Scientist: The target is a bacterial TfoX N-terminal domain-containing protein: MNPSFASAIAPLFSDGDARCMGGMGVMLRDFVYMADPAGDDVYADHANARHVLARLKGQETPRMPPGGTPWADEKIALFEAWMRAWQP

The starting binder is a nanobody: QWQLVESGGGLVQAGGSLRLSCTASGFTSSEAIVGWYRQTAGNEREWVAWIKRGGITGYADSVKGRFTISRDNAKNTVYLQMNSLKPEDTAVYYCAARSSRYTAGFNPYYWGQGTPVTVSS

This is the structural model for those sequences.
């Protein structure tokens, strides 16, 4: 079963991280932003979510959460599961 | 300063056509990701189409075959040609842009003010 953004993914981000990143234009709890299918120069599609995932995994800098403990593998896996179907 | 201005909205009968325009200033639209989004009252915005460098495009399933996104570089303008319009296409249409270059976590969307489209049955 593919997880919902609203019920399963958005709550994974703390209020503080969502506000901080939102001030930088990274709208972690905005479904339209996170599920946007558009690519960029790095990723062919869904660039917003793919950059967030890469930063959560420490593959891009700056890491996410910003100044917090890296996400456990099961939280990463849940985010990746959502990325299979982009459910709201 | 990045700015976007939509125009071309209006009232049209079902089956008709409209062309929306999104004129960019403060940046070169061919070097950005530019998209069209739409919103009905009480609902979240819905992605419609995007265009990026090289003329690569994408469309929502609900508009494929009816809508075409294109760009006129000389006018720094992105268009949404909407054909075979349905009452379900009634919404406020917004264009939005952001840099196609990844920058250390700061890549905000720049939104136009919107242009309303009403499709009457």

How does it sit, numbering each chain sequentially?

Colleague: All structures and outcomes here are computed, not measured. Binder I33, W47, W50, R53 and S100 meet the target loop from P37 to D41. Binder Y37, R98 and Y109 gather around target V32, Y33, D36 and N48, while Y102 reaches target H51 and E60, and F106 meets target M24.

Scientist: Take S to F at position 29, S to G at 100 and F to R at 106. S29 has no lasting contact, S100 pairs backbones with target D41, and F106 rests on target M24.

Colleague: The score is essentially unchanged, so the start remains the baseline. F29 stays unengaged and G100 keeps the backbone bond. R106 adds a hydrogen bond to target G23, perhaps offset by R53 losing its salt bridge to target D41.

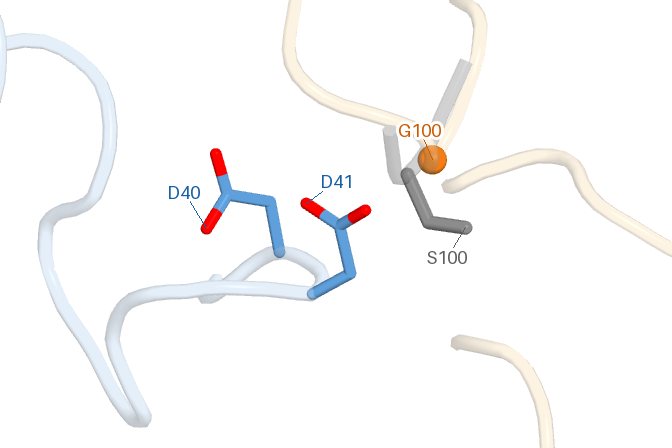
S to G at position 100 beside target D40 and D41, with the old side chain gray, the new orange and the target blue. Throughout, dashed lines are the polar contacts of just the one model drawn; a bond that most other predictions lack is treated as absent in the text.

Scientist: What about G to D at position 55, S to G at 100 and Y to P at 102? G55 is unengaged, S100 bonds to target D41, and Y102 touches target H51 and hydrogen-bonds to E60.

Colleague: The modelled interaction gets much stronger, making this the baseline. P102 retains target H51, while K52 gains target D40 and N107 pairs backbones with target M24. Proline may usefully stiffen CDR3, though this design cannot separate the mutations.

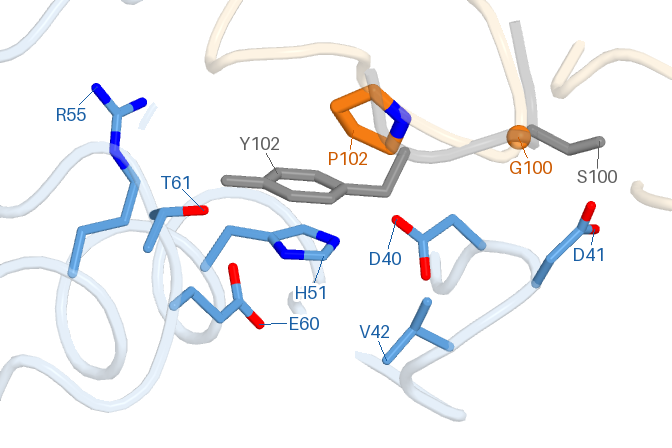
Y to P at position 102 and S to G at 100, near target D41, H51 and E60.

Scientist: And Y to N at position 109? This CDR3 tyrosine lies against target Y33 and hydrogen-bonds to D36 and N48.

Colleague: That is far inferior by the score. No reliable placement emerges; asparagine is probably too short to do those jobs.

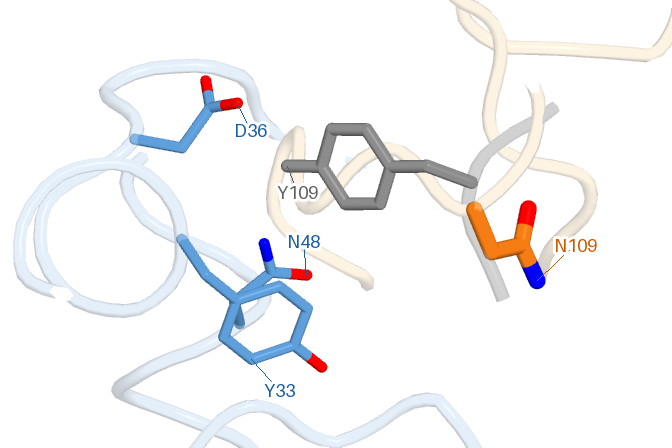
Y to N at position 109, overlaid on the earlier pose, with target Y33, D36 and N48.

Scientist: Consider W to M at position 50, K to A at 52 and G to I at 100. W50 covers target P37 and A38, K52 meets target G39 and D40, and G100 bonds to target D41.

Colleague: They are predicted to destabilize the complex greatly. The binding geometry becomes uncertain, possibly because the grip on that loop changes in several places at once.

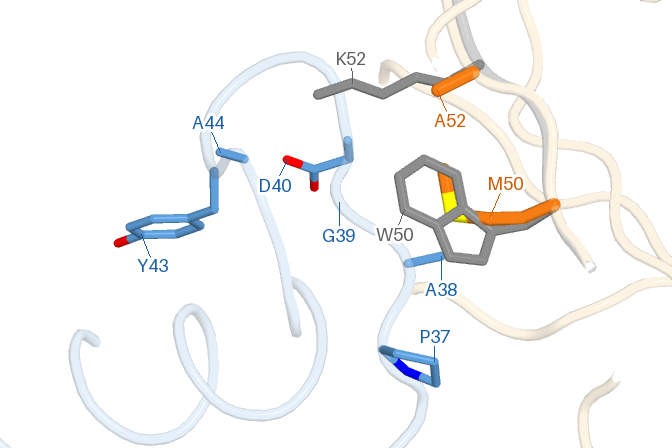
W to M at position 50 and K to A at 52, overlaid on the earlier pose, with target P37 through D40.

Scientist: How about Y to H at position 109, replacing the ring that contacts target Y33, D36 and N48?

Colleague: The modelled interaction gets much weaker, with no dependable pose. Histidine is aromatic but probably cannot match the reach of tyrosine's hydroxyl.

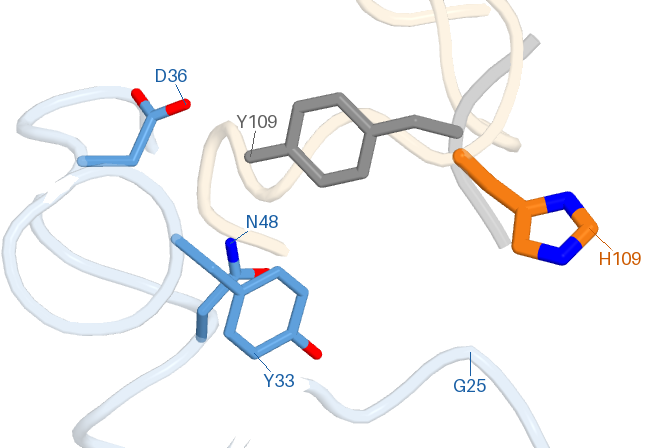
Y to H at position 109, overlaid on the earlier pose, with target Y33, D36 and N48.

Scientist: Suppose we combine W to M at position 50, R to H at 53 and P to N at 102. The originals touch target P37 and A38, D41, and H51, respectively.

Colleague: By the score, it is far inferior. The nanobody cannot be placed reliably, so contacts cannot tell us which mutation is responsible.

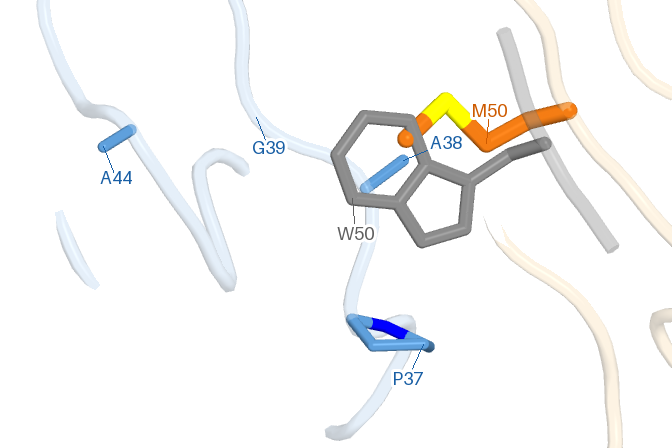
W to M at position 50, near target P37 and A38.

Scientist: What does I to V at position 33 do? This CDR1 residue leans on target D40.

Colleague: It is predicted to stabilize the complex and joins the baseline. V33 keeps that contact, and R53 now also nestles against target D41. Removing one carbon may let the target loop settle closer.

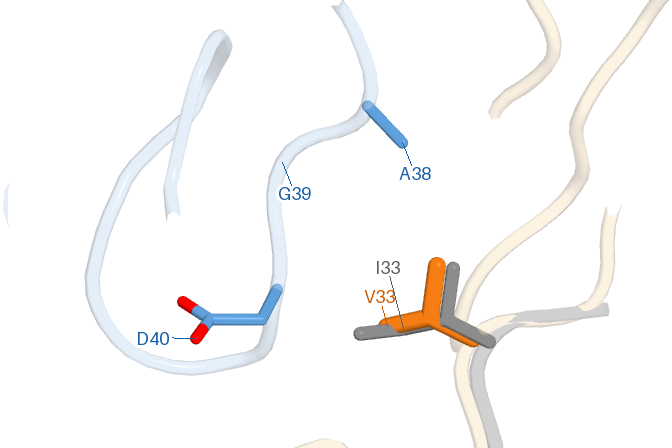
I to V at position 33, beside target A38, G39 and D40.

Scientist: Try W to P at position 50, F to Y at 106 and Y to F at 109. W50 covers target P37 and A38, F106 meets target M24, and Y109 contacts target Y33, D36 and N48.

Colleague: A large destabilization is predicted. P50 misses target P37, F109 lacks the hydrogen-bonding hydroxyl, and framework W47 loses its baseline contacts with target F31 and V32. Any of these could contribute.

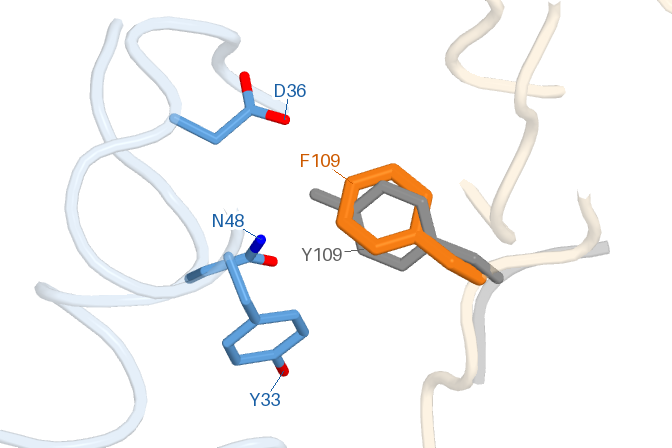
Y to F at position 109, with target Y33, D36 and N48.

Scientist: And P to S at position 102, A to K at 104 and G to I at 105? P102 rests on target H51; the others graze the patch around target M24 and P62.

Colleague: That design is far inferior by the score. S102 hydrogen-bonds to target H51 and I105 presses into the patch, but W47 leaves target F31 and V32. Local gains may come at the expense of overall fit.

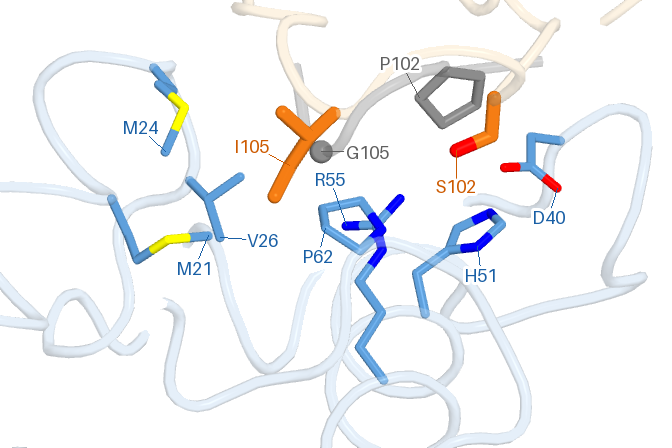
G to I at position 105 and P to S at 102, with target M21, M24, H51 and P62.

Scientist: What about P to Y at position 102 alone, restoring the original residue against target H51?

Colleague: The modelled interaction weakens sharply. Y102 keeps target H51 and bonds to R55, yet W47 loses target F31 and V32. This isolates proline's value, which plausibly lies in shaping CDR3.

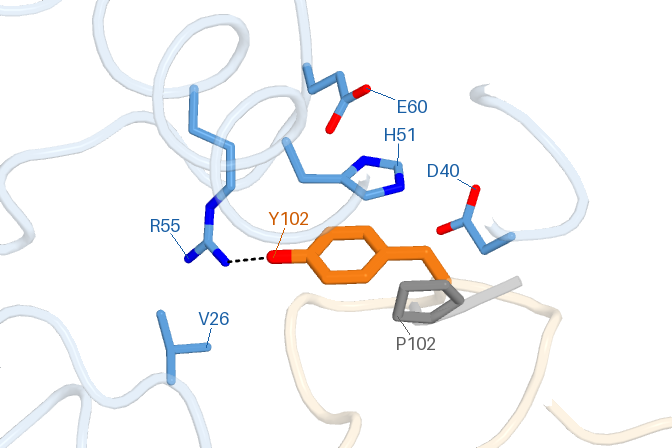
P to Y at position 102, near target H51, R55 and E60.

Scientist: And R to P at position 101, where arginine lies along target D41 and V42?

Colleague: It is inferior by the score. P101 only brushes target D41, and N107 loses hydrogen bonds to target Y33 and N48. Arginine's length and charge probably suit this acidic loop.

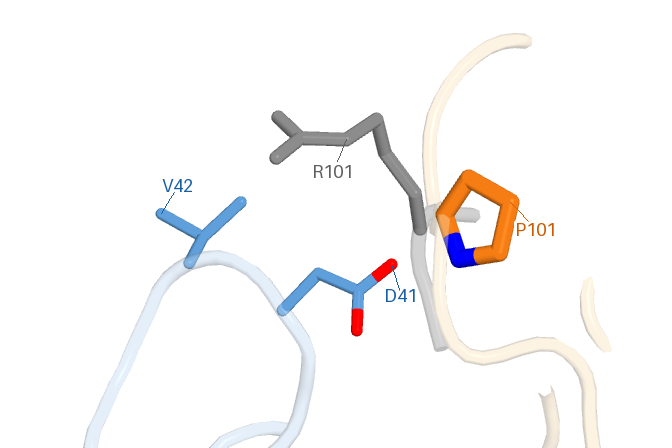
R to P at position 101, beside target D41 and V42.

Scientist: Take W to N at position 50, A to V at 104 and Y to L at 109. W50 covers target P37 and A38, A104 skims target M24 and P62, and Y109 holds target Y33, D36 and N48.

Colleague: Together they are predicted to destabilize the complex severely. V104 settles on target P62, but N50 misses target P37 and L109 cannot make tyrosine's hydrogen bonds. The losses apparently dominate.

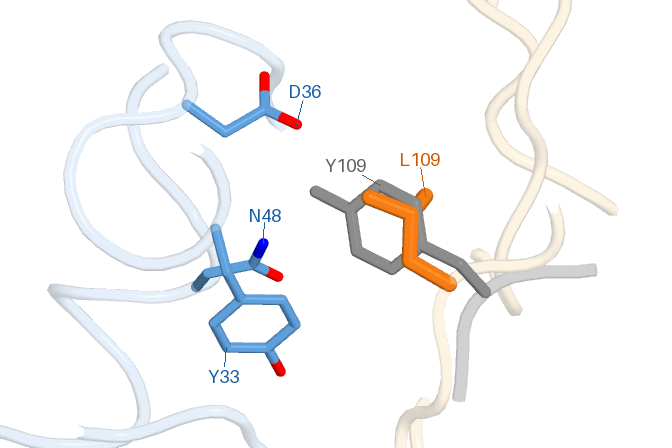
Y to L at position 109, with target Y33, D36 and N48.

Scientist: How does R to G at position 101 fare, removing the side chain along target D41 and V42?

Colleague: The modelled interaction gets weaker. F106 gains target M21 and V26, but G101 hardly reaches target D41 and P102 leaves target H51. As with proline, arginine's contacts seem to be missed.

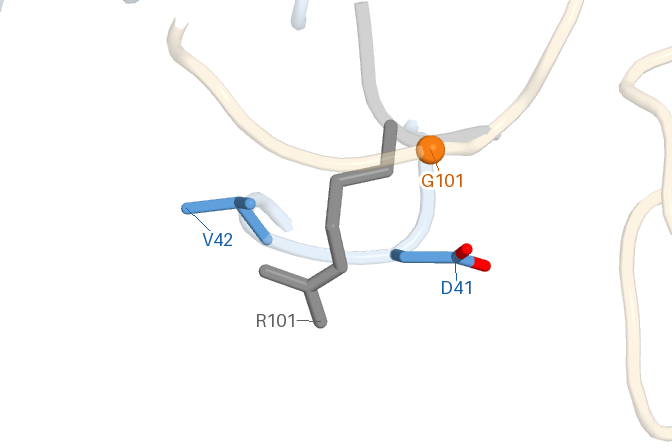
R to G at position 101, beside target D41 and V42.

Scientist: What of F to L at position 106, against target M24?

Colleague: The score holds about level, and the baseline keeps F106. Leucine still meets target M24, suggesting that a hydrophobic side chain suffices without a ring.

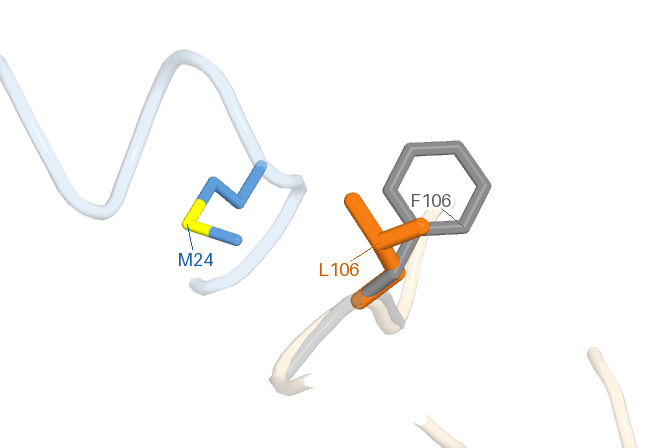
F to L at position 106, beside target M24.

Scientist: And W to V at position 50, the CDR2 residue covering target P37 and A38?

Colleague: This mutation is predicted to destabilize the complex greatly. V50 retains only target A38, and W47 loses target F31 and V32. Tryptophan's broad ring probably seats the target proline and helps align the framework.

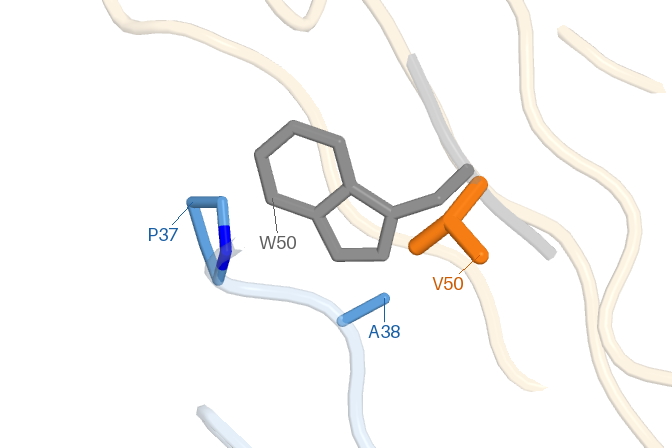
W to V at position 50, beside target P37 and A38.

Scientist: Consider G to H at position 100, where glycine pairs backbones with target D41.

Colleague: By the score, that is inferior. H100 keeps the bond and adds packing against target D41, so the contacts do not explain it.

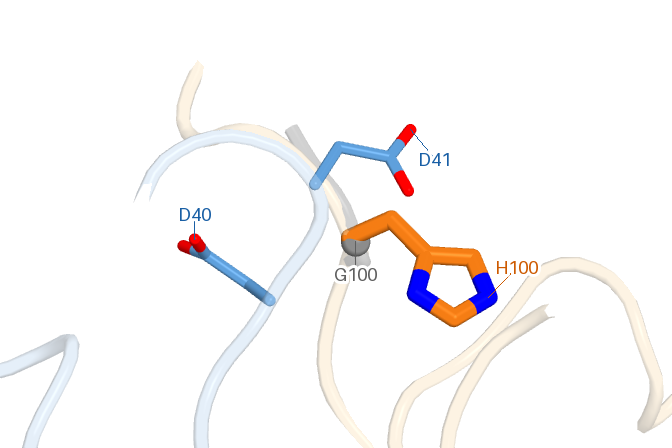
G to H at position 100, beside target D40 and D41.

Scientist: What about R to H at position 98, G to A at 100 and A to V at 104? R98 salt-bridges target D36 and bonds to N48, G100 pairs with target D41, and A104 skims target M24 and P62.

Colleague: The modelled interaction becomes far weaker. A100 keeps the backbone bond and V104 meets target P62, but H98 merely grazes target N48. The lost salt bridge is a plausible cause, though not isolated.

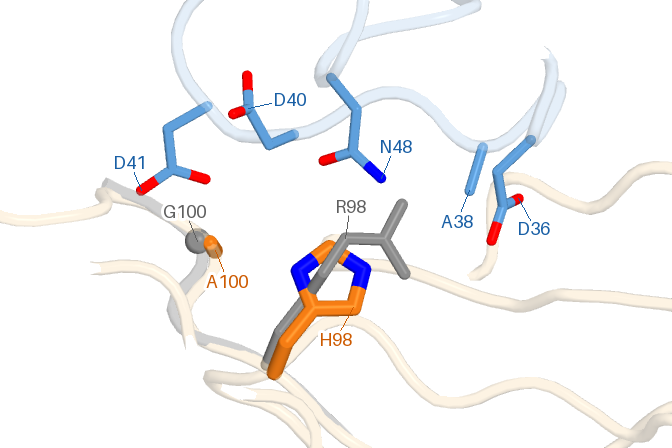
G to A at position 100 and R to H at 98, with target D36, D41 and N48.

Scientist: And K to S at position 52, S to D at 99 and G to I at 105? K52 bonds to the backbones of target D40 and Y43, S99 brushes target D40, and G105 skims the patch around target M24.

Colleague: It is far inferior by the score. The nanobody shifts, S52 loses those bonds, and D99 finds no lasting partner. Removing positive charge and adding negative charge probably suits the acidic loop poorly, though I105 may also contribute.

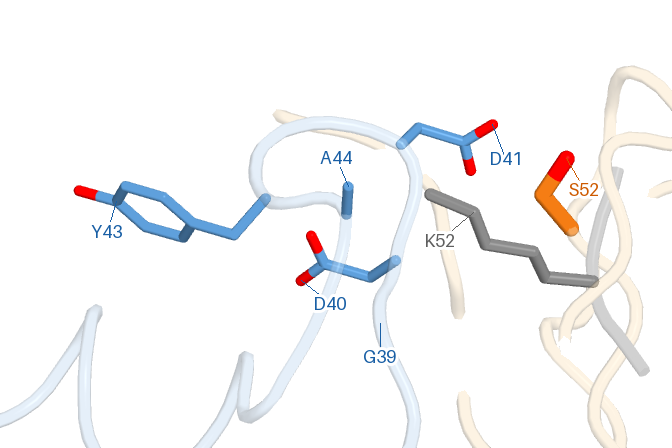
K to S at position 52, near target D40, D41 and Y43.

Scientist: Which design comes out best?

Colleague: The one carrying I to V at position 33, G to D at 55, S to G at 100 and Y to P at 102. It is far superior to the start by the score: QWQLVESGGGLVQAGGSLRLSCTASGFTSSEAVVGWYRQTAGNEREWVAWIKRGDITGYADSVKGRFTISRDNAKNTVYLQMNSLKPEDTAVYYCAARSGRPTAGFNPYYWGQGTPVTVSS

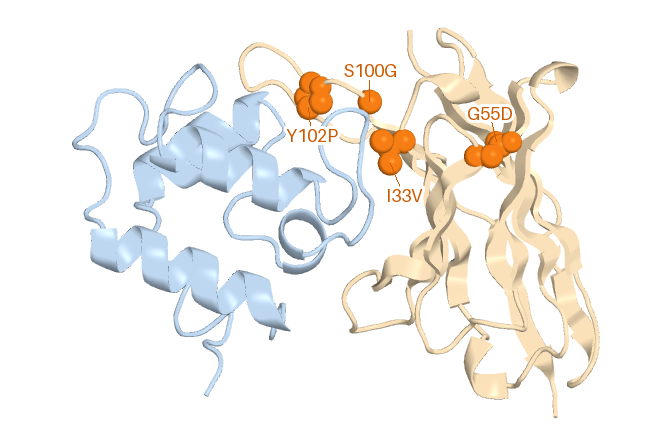
The final complex, with the target pale blue, the binder pale orange and side chains that differ from the start as orange spheres.

Scientist: What does this target want from a binder?

Colleague: The predictions favor large aromatics at two anchors: W50 over target P37 and A38, and Y109 against target Y33, bonding to D36 and N48. They also favor proline at 102, the smaller valine at 33 and arginine at 101. Binder K52, R53 and R98 complement the acidic loop, although none is changed alone. Glycine beats histidine at 100, while 106 accepts phenylalanine or leucine.

They argue against shrinking the anchors, stripping positive charge near the acidic loop, or gaining local contacts while framework W47 loses its hold on target F31 and V32.